The surface this binder covers is a patch of loops, with a mix of hydrophobic and polar residues, on a BspA family leucine-rich repeat surface protein from Amylolactobacillus. The binder is a nanobody, with three variable loops, CDR1 to CDR3, and its residues are numbered sequentially along the chain.

Target sequence: MKINPQEPFGTGDLLETPVTEDVLAKGIFGTAKWYIDTNGTMHIGPGNFGRLKQSTLSPWDVYKDKIKKIIFPVTEKIIANTDSGYLFANLTNLEKIENINNWDTSNVTNMRYMFADASGITNLALSNFDTAKVIDMTNIFGGMTSLQTDNIW

Starting binder: QVQLQESGGGSVQAGGSLKLSCAASGRTFSPNQMGWFRQAPGQDREFVATIFWNGITLYADSVKGRFTISRDNAKNTGYLQMNSLKPEDTAVYYCAAIYDRGKSALDADYYWGQGTQVTVSS

Structure prediction before any mutation:
Amino acid sequence: MKINPQEPFGTGDLLETPVTEDVLAKGIFGTAKWYIDTNGTMHIGPGNFGRLKQSTLSPWDVYKDKIKKIIFPVTEKIIANTDSGYLFANLTNLEKIENINNWDTSNVTNMRYMFADASGITNLALSNFDTAKVIDMTNIFGGMTSLQTDNIW
Amino acid sequence: QVQLQESGGGSVQAGGSLKLSCAASGRTFSPNQMGWFRQAPGQDREFVATIFWNGITLYADSVKGRFTISRDNAKNTGYLQMNSLKPEDTAVYYCAAIYDRGKSALDADYYWGQGTQVTVSS
């Protein structure tokens, strides 16, 4: 089977990265491109995230131990899927998320386990999260044992 | 075996206030998350509010600014202060609690109370 890590199939699929010096992994989730650089920073491009369907494992789960930082897009928005559960679960080495206010959550109904076991995060600023339509927030922060409560919303 | 017992429901005129309590028993430690849901006759159960172990709260839009969720970990009890009540707040209110089993938050157990009736007259 041919694997094209620059144009992967939909949600949950793992793809081989191209041979480059600058990335550990890259792919497309929904319409949003993403990549993980050699410093452990995951960069998320603009567009629309896909959904995990029957999977509880993100497309980047195989690299979960390598992800130390996530950077959301700076100028254009990334739009959440209505089902955004588990997307950043099990990222136990994740210490920092930047530009998360550019993640449009206005249509999200399900945020279950979104940051579960992200035990290295100390600060998470979610003042721009739109939870108006959310009906499932089961353990969204479960296992975030280092999370400080100041200024989360 | 965890049991949740709601109390504090009753009848009140529009504009009034009620405070619901949810006492958890069966564990010596506090739940990771507590929440309140409600179900009006002929409708699906809907989310009202939730509070996490670290004090973070989330509310349904329909109750923001009027309802306040809180918890007392020493008593294993959650609370829902309901102010400026409206007839559309009439429902059976259910408490829910989530306990992590140990190594991963993904191994959580979910428990429900039996519900308490809140009736708001116009």

All structures and changes in binding are computed, and none has been checked by experiment. Every mutation is in the binder, and each variant is built on and compared with the reference, the best design so far. The first reference is the starting binder, which has no reliably modelled position on the target.

## Variant 1: CDR1 and CDR2

Introduced together, Gln33 to Ser, Asn54 to Ala and Thr57 to Ile are predicted to impair binding. The first two shorten polar side chains, and the third removes a hydroxyl. Neither design docks convincingly, so contacts cannot explain the loss.

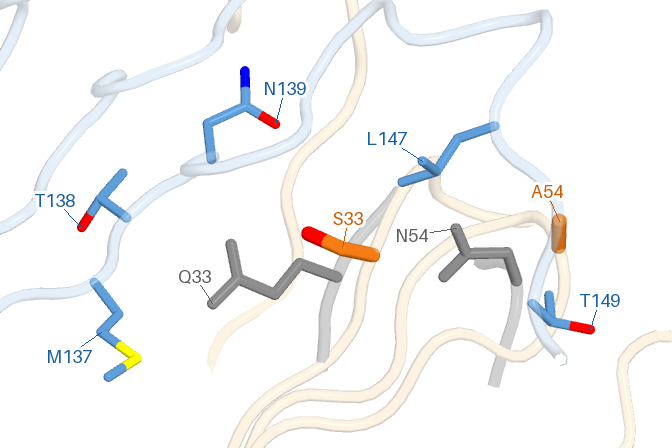
Gln33 to Ser and Asn54 to Ala near the target's Met137, Asn139 and Leu147, with old side chains gray, new ones orange and target residues blue. The close-ups each come from a single predicted structure, whose polar contacts are dashed; the discussion ignores those that don't recur across predictions.

## Variant 2: CDR3

Predicted binding after Asp100 to Ser, Ala105 to Thr and Leu106 to Pro is weaker. CDR3 loses a charge and gains a branched side chain and a backbone constraint, but the pose is too uncertain to show which matters.

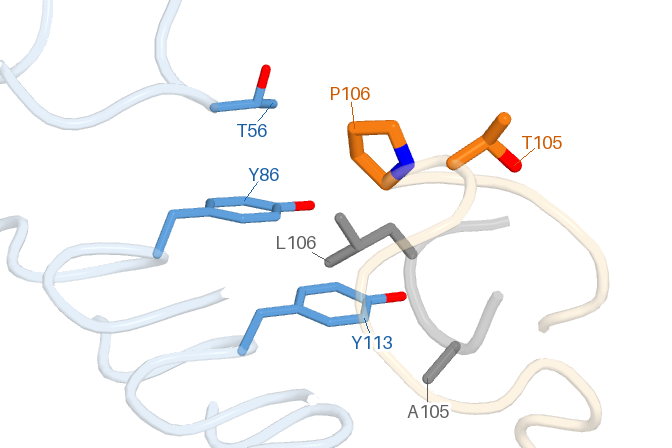
Leu106 to Pro and Ala105 to Thr near the target's Tyr86 and Tyr113, with the old binder laid onto the new pose.

## Variant 3: Both flanks of CDR3

With Ile98 to Thr and Ala108 to Val applied, binding is expected to be reduced. One position becomes more polar and the other bulkier, again without trustworthy contacts to interpret.

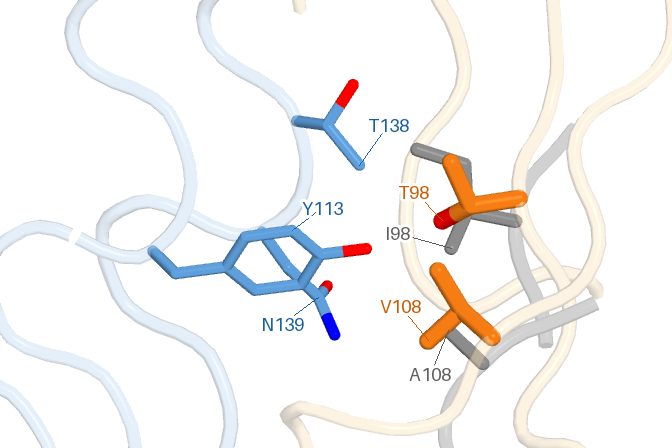
Ala108 to Val and Ile98 to Thr near the target's Tyr113, Thr138 and Asn139.

## Variant 4: CDR2 and CDR3

Thr50 to Ser, Leu58 to Phe and Leu106 to Val likely make a looser binder, by prediction. Two side chains shrink and one becomes aromatic, while the binder's placement stays unresolved.

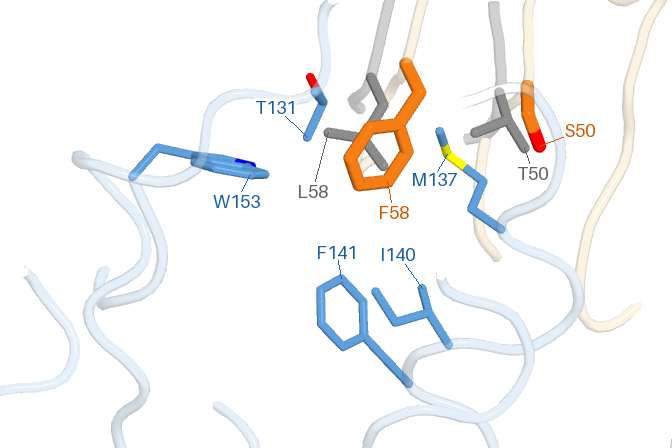
Leu58 to Phe and Thr50 to Ser near the target's Thr131, Met137 and Phe141.

## Variant 5: Larger side chains

The binder carrying Phe52 to Trp, Asp100 to His and Ala105 to Leu underperforms the reference in modelled binding. All three add bulk, though crowding is only a guess without a dependable pose.

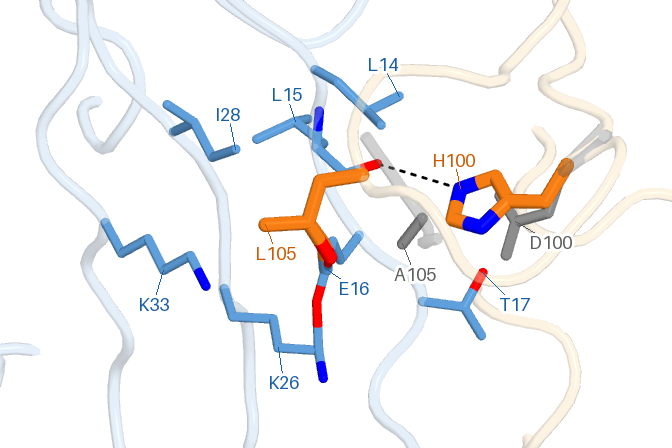
Ala105 to Leu and Asp100 to His near the target's Leu14, Glu16 and Lys26, with the old binder laid onto the new pose.

## Variant 6: All three loops

If Asn32 to Phe, Tyr59 to Leu and Asp100 to Met are tested, they are predicted to come out behind the reference. These more hydrophobic side chains do not give the binder a defined site.

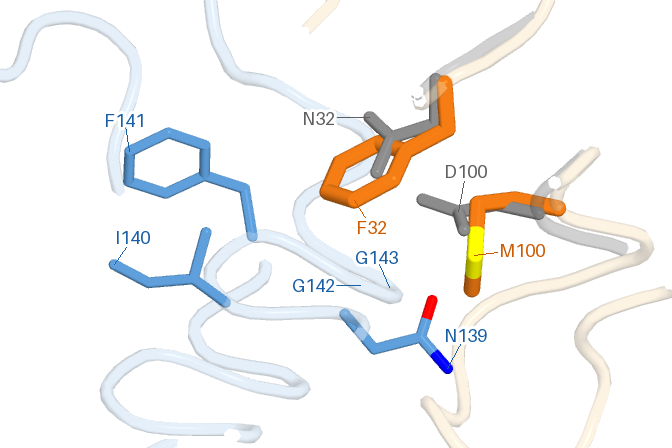
Asn32 to Phe and Asp100 to Met near the target's Asn139 to Gly143, with the old binder laid onto the new pose.

## Variant 7: Polar changes in CDR2

Asn54 to Thr and Tyr59 to Asn have essentially no predicted effect on binding. With docking still unsettled, the tie says little about either position, and the reference stays.

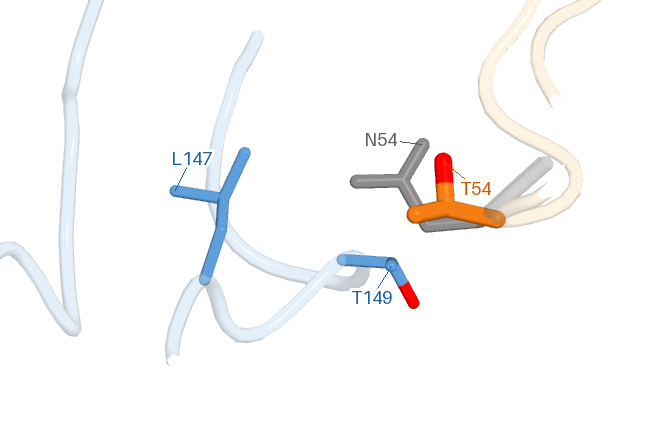
Asn54 to Thr near the target's Leu147 and Thr149.

## Variant 8: Small trims

Computed binding after Asn32 to Ser, Ile98 to Val and Tyr110 to Phe is weaker. Each slightly trims a side chain, and there are no reliable contacts to account for the result.

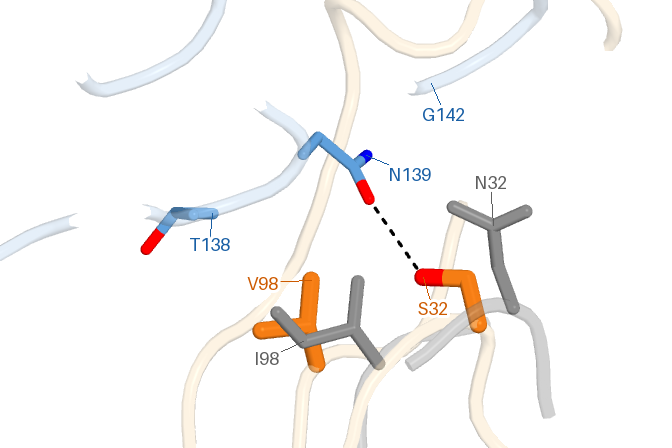
Ile98 to Val and Asn32 to Ser near the target's Thr138, Asn139 and Gly142.

## Variant 9: Positions 54 and 99

With Asn54 to Gln and Tyr99 to Phe applied, predicted binding is enhanced, and a credible pose appears. Gln54, in CDR2, hydrogen-bonds to the backbone of the target's Phe141 and Met144. Its extra methylene plausibly gives the amide more reach than asparagine has. Phe99, in CDR3, makes no lasting contact, but an indirect contribution remains possible. Both mutations enter the reference.

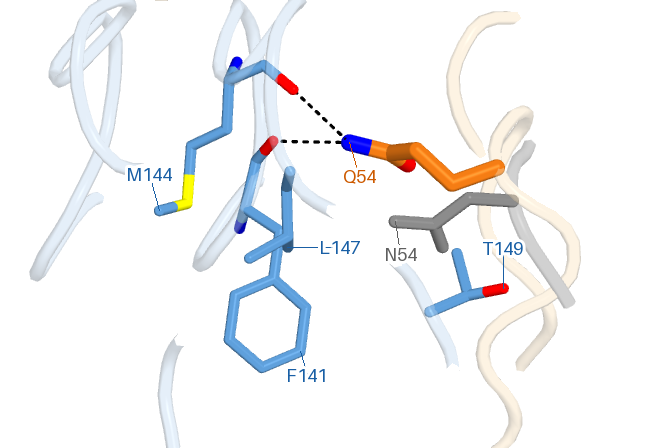
Asn54 to Gln near the target's Phe141, Met144, Leu147 and Thr149.

## Variant 10: Positions 58, 106 and 110

Leu58 to Phe, Leu106 to Val and Tyr110 to Glu make a far tighter binder in the prediction, and all are carried forward. In CDR2, Leu58 lies against the target's Thr131, Met137 and Trp153. Phe58 keeps the first two and exchanges Trp153 for Phe141, a ring that may suit an aromatic partner. In CDR3, Leu106 touches the target's Tyr86, Asn90 and Tyr113, whereas Val106 retains only Tyr86. Position 110 has no persistent contact either way.

The interface also shifts. The binder's Asn32 and Ile98 settle against the target's Asn139, while its Ile56 and Thr57 give up contacts with the target's Leu147, Thr149 and Trp153. Phe58 and Val106 also appeared in the lower-ranked variant 4, so their value seems to depend on the accompanying residues.

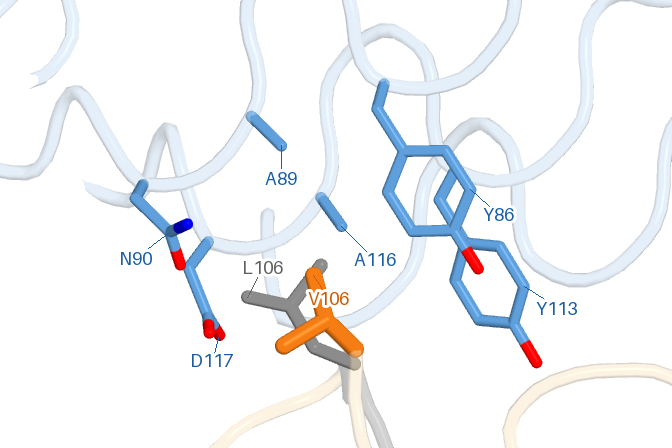
Leu106 to Val near the target's Tyr86, Asn90 and Tyr113.

## Variant 11: Positions 50, 52 and 105

The binder carrying Thr50 to Leu, Phe52 to Tyr and Ala105 to Glu falls far short of the reference in predicted binding, and its pose becomes uncertain. In the reference, Thr50 makes no regular contact, while Phe52 rests on the target's Asn139, Ile140 and Phe141. Ala105 sits against the target's Gly142, and its backbone hydrogen-bonds to the target's Asp117 and Asn139. A hydroxyl may fit poorly in the largely nonpolar site of Phe52, and glutamate would bring bulk and negative charge near the target's Asp117.

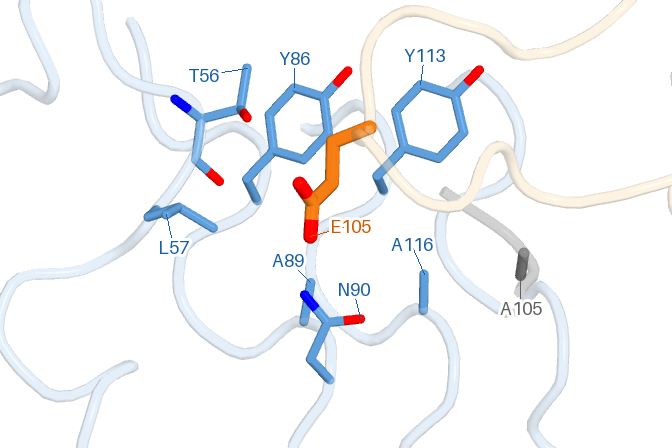
Ala105 to Glu near the target's Tyr86, Tyr113 and Ala116, with the variant laid onto the earlier pose.

## Variant 12: Positions 33, 58 and 100

Tested together, Gln33 to Leu, Phe58 to Asp and Asp100 to Glu are expected to come out far behind, with no secure pose. In the reference, Gln33 and Asp100 both hydrogen-bond to the target's Asn139, Gln33 to its backbone. Leucine's side chain cannot do that, and glutamate changes the reach. Asp58 would place a charge against the target's hydrophobic Met137 and Phe141. Any of these could be responsible.

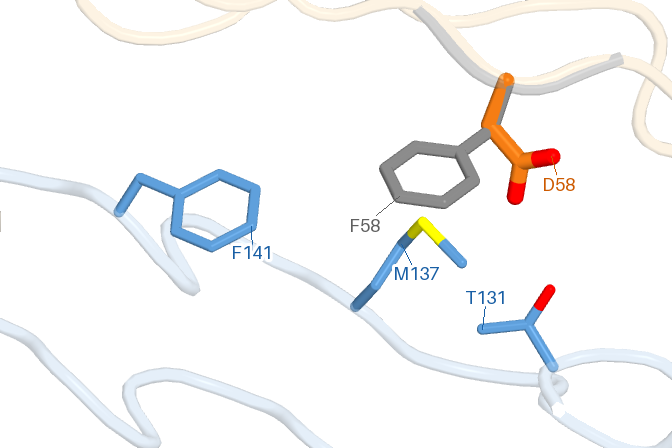
Phe58 to Asp near the target's Thr131, Met137 and Phe141, with the variant laid onto the earlier pose.

## Variant 13: Positions 58 and 105

Introducing Phe58 to Leu and Ala105 to Val impairs predicted binding. Leu58 trades the target's Phe141 back for Trp153. Val105 adds packing against the target's Ala116 but loses the backbone bond to Asp117. The binder's Asn32 and Ile98 no longer pack against the target's Asn139, and its Gln54 loses the bond to the target's Met144. Although the binder's Ile56 and Thr57 gain contacts around the target's Trp153, these apparently do not compensate.

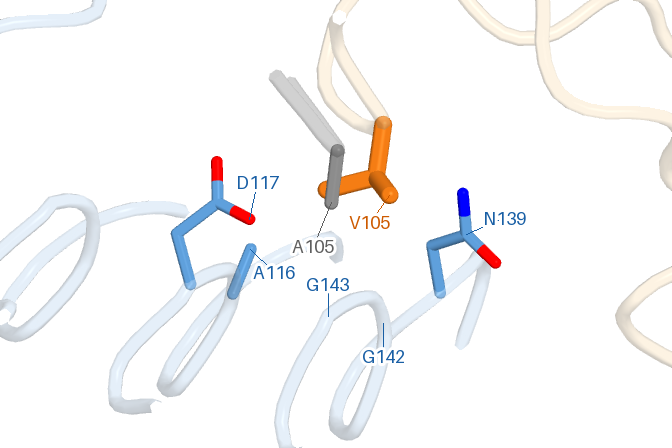
Ala105 to Val near the target's Ala116, Asp117, Asn139 and Gly142.

## Variant 14: Positions 32, 54 and 108

Modelled binding after Asn32 to Gly, Gln54 to Ile and Ala108 to Pro is stronger, and all three join the reference. Gly32 gives up the hydrogen bond and packing that Asn32 has with the target's Asn139. Ile54 loses glutamine's bonds to the target's Phe141 and Met144, keeps the contact with Leu147 and the backbone bond to Thr149, and adds packing against Ile152. Ala108 only grazes the target's Tyr113 and Asn139, whereas Pro108 rests on Tyr113 and may stiffen CDR3.

Elsewhere, the binder's Phe47, Trp53 and Ala105 gain contacts with the target's Ile135, Phe141 and Ala116, respectively. Its Ile98 leaves the target's Thr138, and its Ser104 loses a bond to the target's Asp117. Nonpolar packing seems to outweigh the lost hydrogen bonds, though no single mutation can be credited.

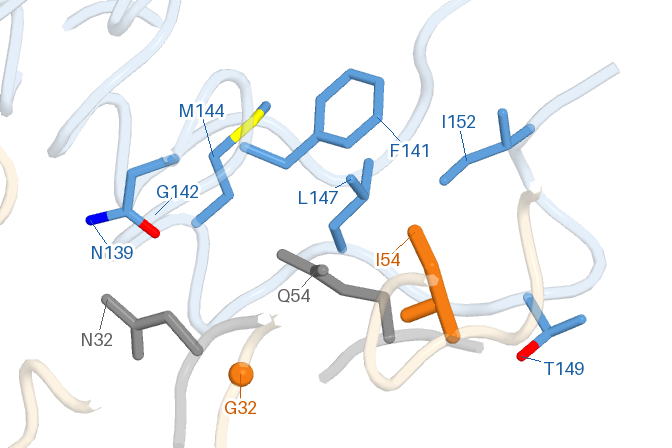
Gln54 to Ile and Asn32 to Gly near the target's Asn139, Leu147, Thr149 and Ile152.

## Variant 15: Positions 105 and 108

With Ala105 to Thr and Pro108 to Ala applied, predicted binding is greatly reduced. Thr105 keeps none of alanine's contacts with the target's Ala116, Asp117, Asn139 and Gly142. Ala108 replaces packing on the target's Tyr113 with a backbone hydrogen bond, and the binder's Val106 leaves both target tyrosines, Tyr86 and Tyr113. Since earlier references tolerate Ala108, the branched Thr105 is the likelier cause.

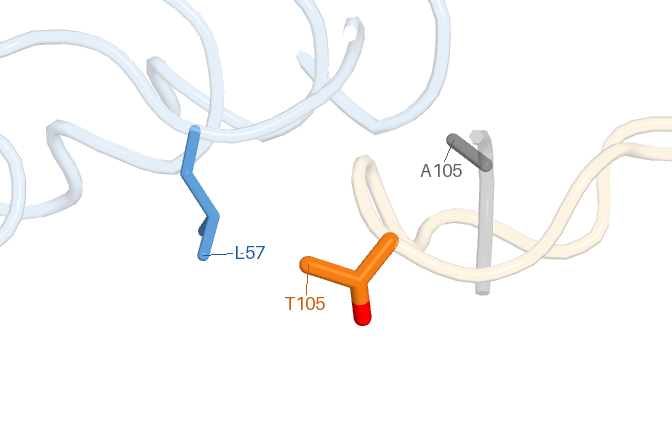
Ala105 to Thr near the target's Leu57, with the old binder laid onto the new pose.

## Variant 16: Positions 52, 100 and 105

Phe52 to Tyr, Asp100 to Pro and Ala105 to Leu make a far looser binder in the prediction, with no dependable pose. Tyrosine adds a hydroxyl where Phe52 meets the target's Ile140 and Phe141. Proline cannot reproduce the bond from Asp100 to the target's Asn139, and leucine may be too large for alanine's place against the target's Ala116 and Gly142.

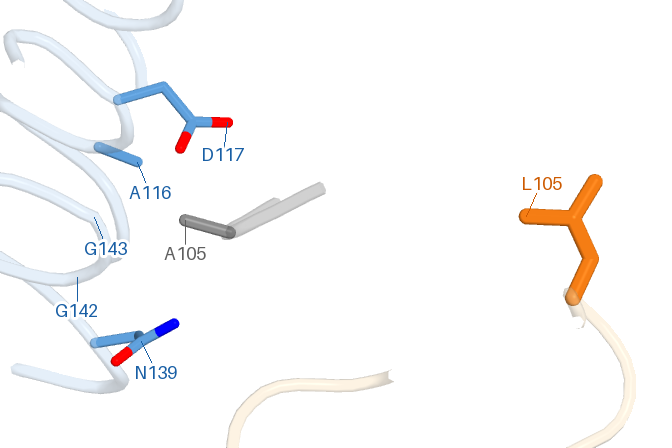
Ala105 to Leu near the target's Ala116, Asp117 and Gly142, with the variant laid onto the earlier pose.

## The resulting design

The best design is variant 14, which has a confidently modelled interface and is predicted to bind far better than the start. It differs from the start by Gly32, Ile54, Phe58, Phe99, Val106, Pro108 and Glu110.

Final binder: QVQLQESGGGSVQAGGSLKLSCAASGRTFSPGQMGWFRQAPGQDREFVATIFWIGITFYADSVKGRFTISRDNAKNTGYLQMNSLKPEDTAVYYCAAIFDRGKSAVDPDEYWGQGTQVTVSS

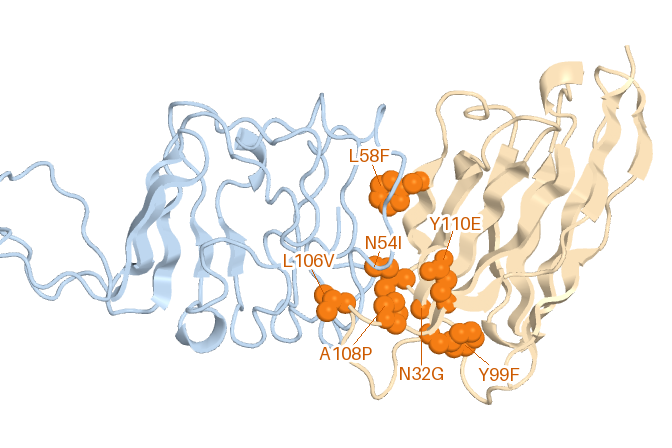
The whole final complex, with the target pale blue, the binder pale orange and side chains that differ from the start as orange spheres.

The predictions favor a hydrophobic CDR2. The binder's Phe52, Trp53, Ile56 and Phe58 gather around the target's Phe141, while its Ile54 meets the target's Leu147 and Ile152. Beside this cluster, the target's Asn139 calls for hydrogen-bonding partners, supplied by the binder's Gln33, Asp100 and the backbone of Ala105. In CDR3, compact nonpolar Val106 and Pro108 suit the target's Tyr113, with Val106 also reaching Tyr86.

The predictions disfavor anything larger than alanine at binder position 105, a charge at 58, a larger or more polar ring at 52, and replacing Gln33 or Asp100. These changes were always tested alongside others, so each warning is an inference, best supported at positions 100 and 105, where several different replacements all appear in lower-ranked variants.